The target is a lipocalin-like domain-containing protein from Flavobacteriaceae.

Target sequence: MKYTLLILLLTFTSLNTFGQDSDRTYLRHDHNYSTTYSYGITEITIHSDSTFTWKSWNVNNKKEWKTYKEYEPEISNGKITRNGEYYILTEYRNGNKTDFNWTVKFNDKRLNFYYPNKNEKLKISAKYKRI

Starting nanobody, numbered sequentially along the chain: QVQLVESGGGLVQPGGSLRLSCAASGSTDGILNMGWYRQAPGEQRESVASMNYRGTTNYADSVKGRFTISRDNAKNTVALQMNSLKPEDTAVYYCHAIVPNKFGPAEYWGQGTQVTVSS

In silico complex, binder last:
């Protein structure tokens, strides 16, 4: 099948957007000192189709974090675009882009958030571990 | 943590003007975006105007040309000048900010200030 190789090359190019063939989920949890204390848990899932899902939970204290999946998260979804060596996660709501977006790098083990400083140099903000 | 406090709401006649102000306090280093949302009774909260850290603005179509967002970086204050006000602008207006926290960029909301446009 001589044209089968050509088809595989086109399919392989389409699957290589992030060098992954399945979802990757990254987790961070920590104390959240807003107006009222909570313990926060955030999952970020990078999908192979260049989309993402952001799930956020706030539980009453650290002991409750181990059962966080028993509760309903707040959910945001969106699209991923490339910006040089970084990726931009842009929230979409009802098919429309919002003002909420993030600059990240991610690999097999970690996802790191970055924000610009006064001189537009990117500084690391938060580190997530793959689960 | 970040606190957002709005001021400047009130009652105004159609065609009038109001200026809303929002002051951000707390851990305000690295504010990525500030802006205004509004919500009328029985409706979903909608974006009105925003400005990112580079000064890029975004406006809802319904307010373009009538509303102007501005920012005072020295005071971490964002303002919304609302001109040519219409009854359909009646809503609670909320200050909104995106600021990095331990988890990455996070949203913060003010308590809201009422704007009423009526004869």
């Amino acid at each position: 099948m001589k044209y089968t190789l050509l088809i595989l090359l086109l399919t392989f190019t389409s699957l290589n957007t992030f060098g992954q063939d399945s979802d990757r989920t990254y987790l961070r949890h920590d104390h959240n000192y807003s107006t009222t204390y909570s313990y926060g848990i955030t999952e970020i899932t990078i999908h192979s189709d260049s989309t993402f899902t952001w799930k956020s939970w706030n539980v009453n204290n650290k002991k409750e974090w181990k059962t966080y999946k028993e509760y309903e998260p707040e959910i945001s979804n969106g699209k991923i675009t490339r910006n040089g060596e970084y990726y931009i996660l842009t929230e979409y709501r009802n098919g429309n882009k919002t003002d909420f977006n993030w600059t990240v790098k991610f690999n097999d083990k970690r996802l790191n958030f970055y924000y610009p400083n006064k001189n537009e140099k990117l500084k690391i903000s938060a580190k997530y571990k793959r689960i | 943590q970040v606190q957002l406090v709005e001021s400047g709401g009130g009652l105004v006649q159609p065609g009038g003007s109001l200026r809303l102000s929002c002051a951000a306090s707390g851990s305000t280093d690295g504010i990525l975006n500030m802006g205004w949302y509004r919500q009328a009774p029985g409706e979903q909260r909608e974006s009105v105007a925003s400005m990112n850290y580079r000064g890029t603005t975004n406006y809802a179509d319904s307010v373009k040309g009538r509303f102007t967002i501005s920012r005072d970086n020295a005071k971490n204050t964002v303002a919304l000048q609302m001109n040519s006000l219409k009854p359909e602008d009646t809503a609670v207006y909320y200050c909104h900010a995106i600021v990095p926290n331990k988890f990455g960029p996070a949203e913060y909301w003010g308590q809201g200030t009422q704007v009423t446009v009526s004869s």

All structures and outcomes here are computed predictions, and none has been measured.

## Design 1: P105→G

The mutation P105→G, in the binder's CDR3, is predicted to boost binding. Proline lies against target F100, W102 and F113, with a backbone hydrogen bond to W102, whereas glycine only grazes W102. Binder Q1 also leaves target Y33. Lost contacts do not explain a gain, though a more flexible backbone may let the loop settle better. This design becomes the parent.

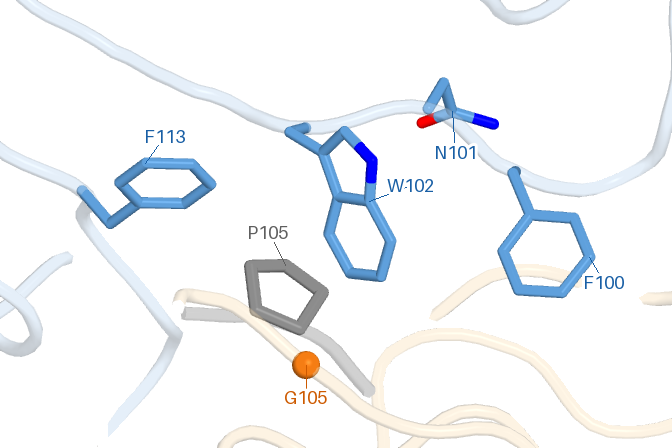
P105→G beside target F100, W102 and F113, with the old side chain gray, the new one orange and target residues blue. Here and below, any dashes link polar atoms that lie close in one sampled model; the text goes by what most predictions agree on, which may be fewer bonds.

## Design 2: L32→F, K102→L, F103→N

Combining L32→F in CDR1 with K102→L and F103→N in CDR3 has a strongly negative predicted effect. The variant cannot be placed reliably on the target. In the parent, L32 touches target W102 and Y115, K102 forms a salt bridge with target D30, and F103 lies across target R28, H29, D30, N32 and G40. Losing the charge and the ring probably matters, but the mutations are not separated.

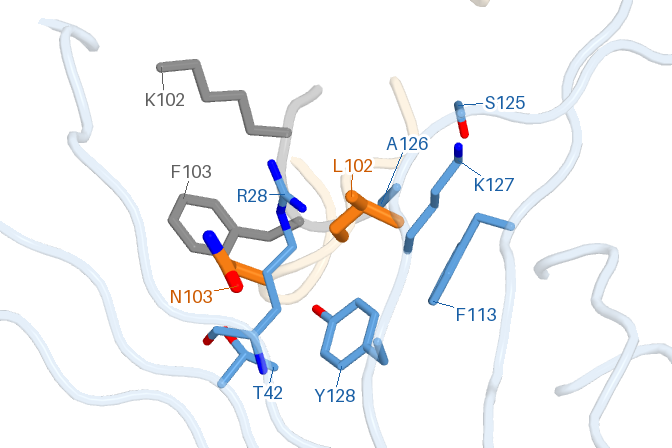
F103→N and K102→L overlaid on the parent's pose, near target R28, T42 and Y128.

## Design 3: N52→D

On its own, N52→D in CDR2 is computed to be highly unfavorable. Binder N52 has no consistent partner on the target, and the variant has no dependable pose, so the contacts offer no explanation.

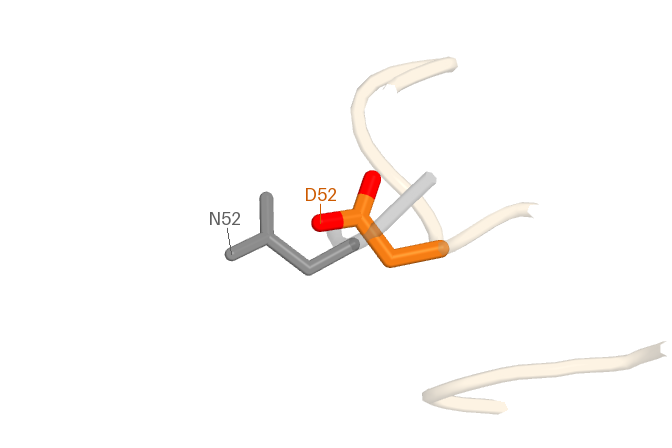
N52→D, with no target residue near enough to draw.

## Design 4: L32→I, I98→L, G105→M

With L32→I in CDR1 and I98→L and G105→M in CDR3, the nanobody is expected to be a much weaker binder. Its placement is uncertain. The parent's L32, I98 and G105 all meet target W102, and I98 also covers target D99 and F100. Altered branching or added bulk could spoil the fit around these aromatic rings, even with hydrophobic replacements.

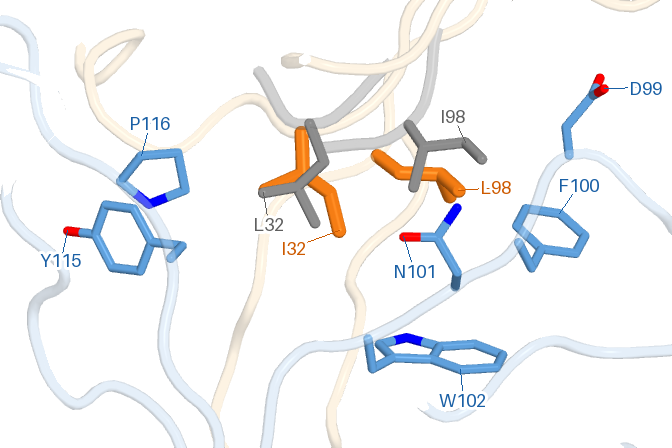
I98→L and L32→I near target D99, F100, W102 and Y115.

## Design 5: G30→Y, K102→T, F103→Y

G30→Y in CDR1, with K102→T and F103→Y in CDR3, is predicted to destabilize the complex severely. No convincing binding mode emerges. Threonine cannot keep the salt bridge to target D30, and tyrosine adds a hydroxyl where F103 fits against the target's strands. Binder G30, which skims target Y115 and P116, gains a whole ring. Any of these could contribute.

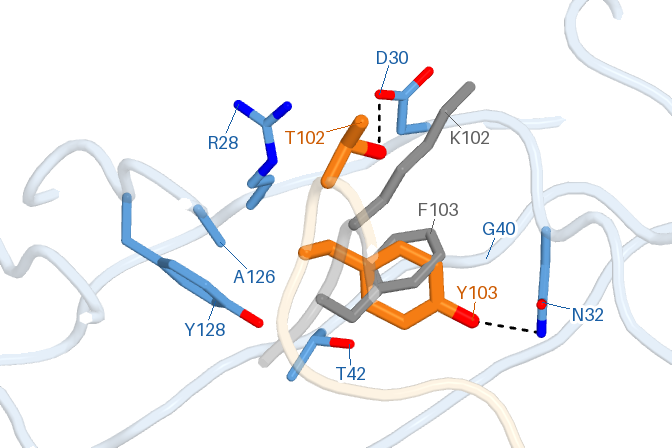
F103→Y and K102→T near target R28, D30, N32 and G40.

## Design 6: G104→L

The single CDR3 mutation G104→L is predicted to diminish binding sharply. Glycine sits in light contact with target W102, F113 and A126, and the leucine variant has no well-defined pose. Either there is little room for a side chain, or the loop may need a backbone conformation that favors glycine.

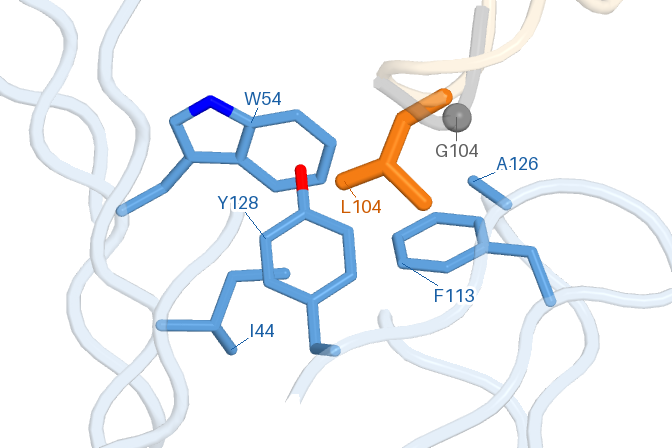
G104→L overlaid on the parent's pose, among target W54, F113, A126 and Y128.

## Design 7: D29→I, I98→V, F103→K

For D29→I in CDR1 plus I98→V and F103→K in CDR3, the predicted effect is strongly negative. With no trustworthy pose, only the parent's contacts offer clues. Binder D29 merely brushes target Y115, while I98 and F103 are well engaged, so trimming the isoleucine and replacing the ring with a charge are the likelier causes.

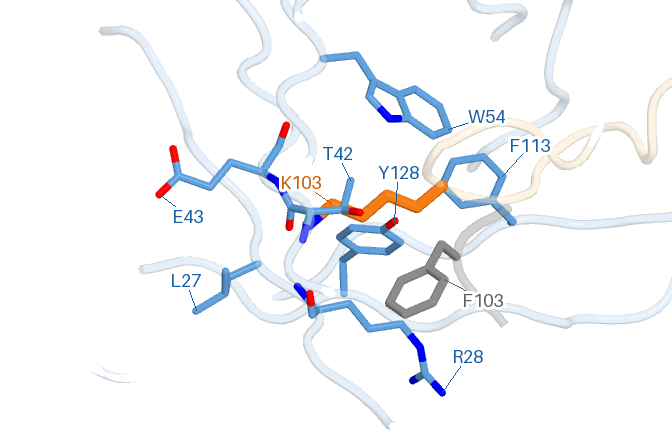
F103→K overlaid on the parent's pose, near target R28, T42, W54 and Y128.

## Design 8: Y53→L, R54→K, G104→W

Y53→L and R54→K in CDR2, together with G104→W in CDR3, are computed to be very unfavorable. The binding geometry is unresolved. The parent's Y53 rests on target P116 and L122, while R54 only just reaches target N83 and T103. Given design 6, bulk at binder position 104 could be enough to explain the result.

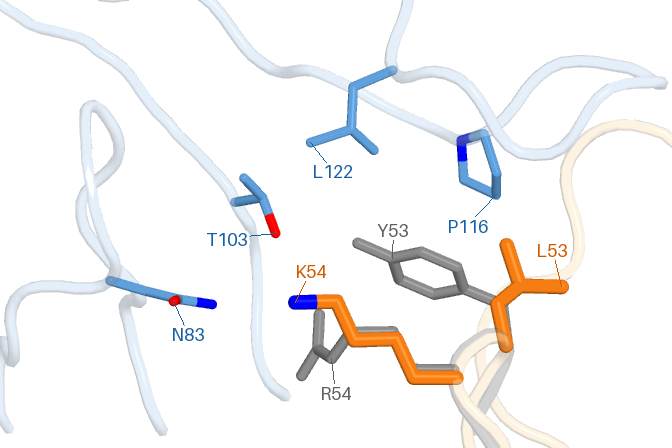
Y53→L and R54→K overlaid on the parent's pose, near target N83, T103, P116 and L122.

## Design 9: D29→E, N52→D, Y53→W

D29→E in CDR1, with N52→D and Y53→W in CDR2, is predicted to stabilize the complex greatly. The longer E29 settles against target Y115, D52 lightly touches target N101, and W53 offers a broader ring to target P116 and L122. Binder F103 loses its contact with target R28.

N52→D alone is highly unfavorable in design 3, so its effect appears to depend on the accompanying mutations, or to be outweighed by them. All three join G105 in the new parent.

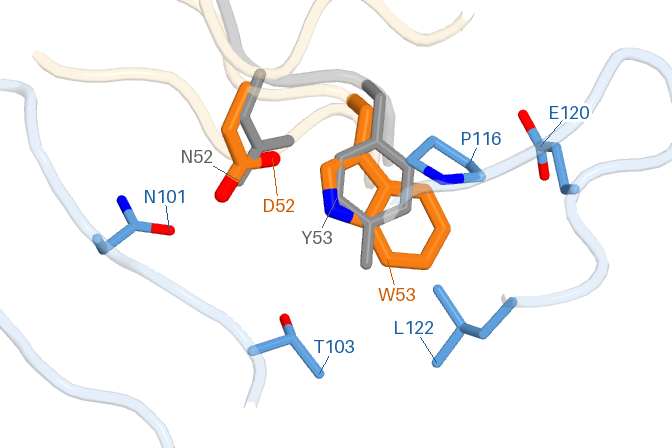
Y53→W and N52→D near target N101, P116, E120 and L122.

## Design 10: F103→T

F103→T in CDR3 is expected to give a far weaker binder. Phenylalanine spans target H29, D30, N32 and G40, and its backbone hydrogen-bonds to target Y128. The threonine variant finds no reliable pose, probably because a small polar side chain cannot cover that surface. This isolates a position previously changed only in combination.

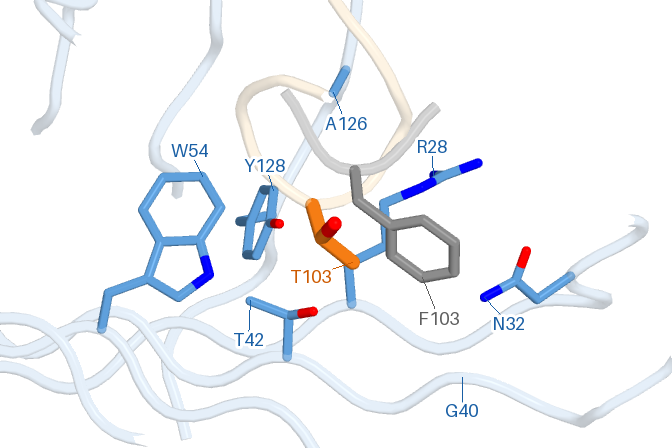
F103→T overlaid on the parent's pose, near target N32, G40, T42 and Y128.

## Design 11: G55→R, A106→I, E107→L

The predicted effect of G55→R in CDR2 with A106→I and E107→L in CDR3 is positive. Previously unengaged positions find partners: R55 forms a salt bridge with target E120, and I106 leans on target S34. L107 touches target F100 less than the glutamate does.

Elsewhere, binder N33 gains a hydrogen bond to the backbone of target D99, D52 gains one to target N101, and L32 trades target W102 for P116. Packing is lost between E29 and target Y115, and between Y37 and target D99. The salt bridge is a plausible contributor, though untested alone. The parent now takes on all three mutations.

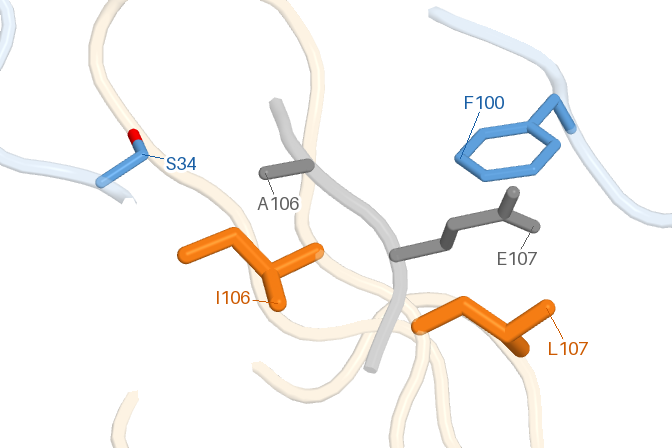
E107→L and A106→I beside target S34 and F100.

## Design 12: N33→L, R54→L, K102→S

One mutation in each CDR, N33→L, R54→L and K102→S, is predicted to diminish binding greatly. L33 still touches target D99 but cannot hydrogen-bond to its backbone through the side chain, and L54 gives up a hydrogen bond to target T103. S102 keeps the backbone bond to target R28 but loses the D30 salt bridge. Binder S50 and D52 also lose their bonds to target D99 and N101, suggesting that a wider polar network loosens.

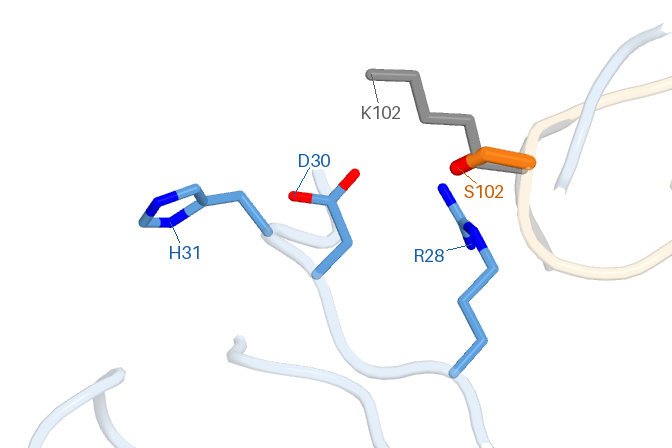
K102→S beside target R28, D30 and H31.

## Design 13: E29→D, N33→L, K102→S

Pairing E29→D and N33→L in CDR1 with K102→S in CDR3 is computed to be strongly unfavorable. The shorter D29 no longer reaches target N117, L33 lacks the bond to target D99, and D52 releases target N101. Here S102 hydrogen-bonds to target R28 and D30, and F103 gains some contacts, but these apparently cannot make up for the salt bridge and other losses.

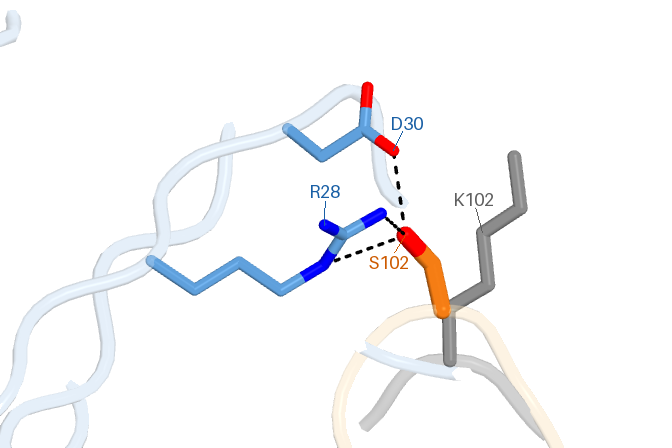
K102→S with target R28 and D30.

## Design 14: I106→L

I106→L in CDR3 leaves predicted binding essentially unchanged. Both isomers rest against S34 in a target loop, so branching seems unimportant here. The parent keeps I106.

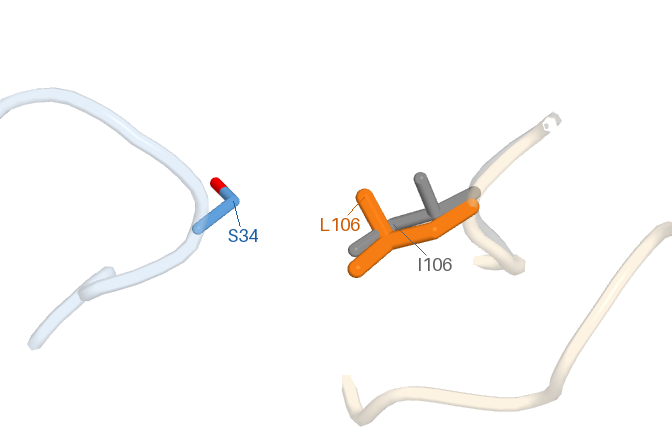
I106→L next to target S34.

## Design 15: R55→G, K102→S, G105→P

R55→G in CDR2, with K102→S and G105→P in CDR3, is predicted to destabilize the complex substantially. The salt bridges to target E120 and D30 disappear, as do the hydrogen bonds from N33 to target D99 and from D52 to target N101. Proline regains contact with target W102 and F113, but design 1 already favors glycine despite such packing.

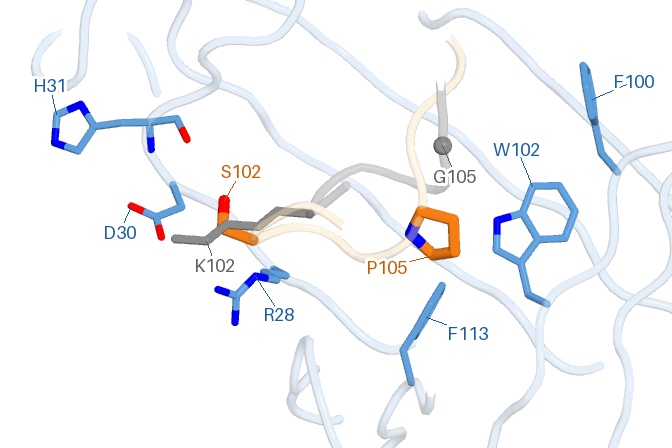
K102→S and G105→P near target R28, D30, W102 and F113.

## Design 16: W53→F, I98→V, K102→S

A nanobody with W53→F in CDR2 and I98→V and K102→S in CDR3 is expected to be a weaker binder. F53 retains target P116 and L122 but not E120, V98 retains target D99 and F100, and S102 lacks the salt bridge. The penalty is milder than in designs 12, 13 and 15, perhaps because the N33 and D52 hydrogen bonds survive and binder Y37 and H96 gain packing against target D99.

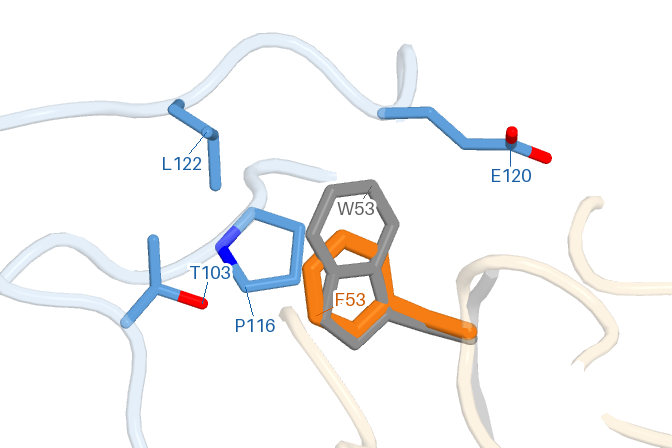
W53→F near target T103, P116, E120 and L122.

## Design 17: L32→Q, N33→L, K102→S

L32→Q and N33→L in CDR1, alongside K102→S in CDR3, have a large negative predicted effect. Q32 preserves contact with target Y115 and P116, so the damage probably lies elsewhere. L33 loses the bond to target D99, and S102 only skims target R28, A126 and Y128. Hydrogen bonds from D52 to target N101 and from framework N73 to target E120 also vanish.

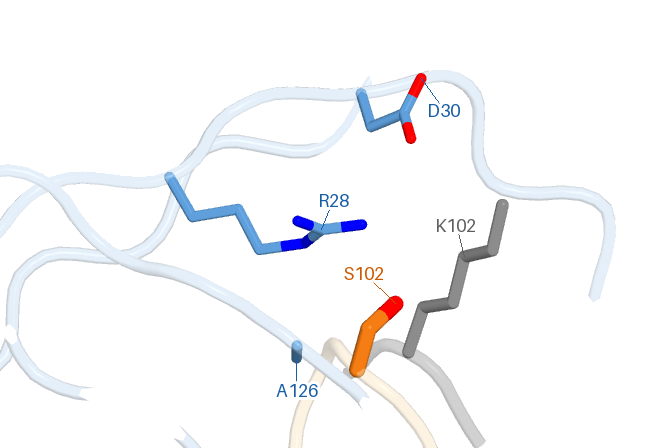
K102→S near target R28, D30 and A126.

## Design 18: N33→E, R55→Y, I106→T

N33→E, R55→Y and I106→T, one in each CDR, are computed to be highly unfavorable. The variant's position on the target is uncertain. Judging from the parent, E33 would put a negative charge beside target D99, Y55 would forfeit the salt bridge to target E120, and T106 would offer less surface to target S34.

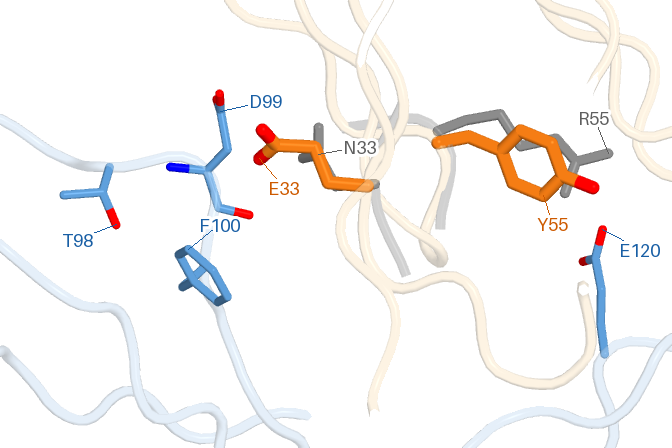
N33→E and R55→Y overlaid on the parent's pose, near target D99, F100 and E120.

## What the predictions favor

The best overall is design 11, expected to be a much stronger binder than the start. It carries D29→E, N52→D, Y53→W, G55→R, P105→G, A106→I and E107→L.

Final sequence: QVQLVESGGGLVQPGGSLRLSCAASGSTEGILNMGWYRQAPGEQRESVASMDWRRTTNYADSVKGRFTISRDNAKNTVALQMNSLKPEDTAVYYCHAIVPNKFGGILYWGQGTQVTVSS

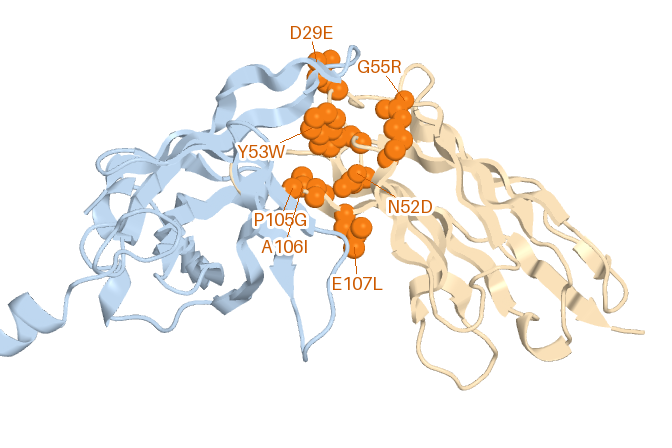
The whole final complex, with the target pale blue, the binder pale orange and side chains that differ from the start as orange spheres.

The clearest preferences, each supported by a single mutation, lie in CDR3: phenylalanine at 103 against target D30, N32 and G40, followed by glycines at 104 and 105. Position 106 accepts either isoleucine or leucine against target S34.

The remaining preferences are inferred from combined mutations. The predictions favor positive side chains at binder 102 and 55, facing target D30 and E120, and a large aromatic at 53 over target P116 and L122. Aliphatic side chains at 32 and 98 suit target Y115 and F100, respectively. Target D99 draws hydrogen bonds from binder N33, Y37, S50 and H96, while D52 and R54 bond to target N101 and T103.

The predictions argue against bulk at 104, proline at 105, small or polar replacements for F103, and combinations that remove the charge of K102 or the hydrogen bond of N33. Aspartate at 52 is best kept with E29 and W53, since it is computed to be unfavorable when introduced alone.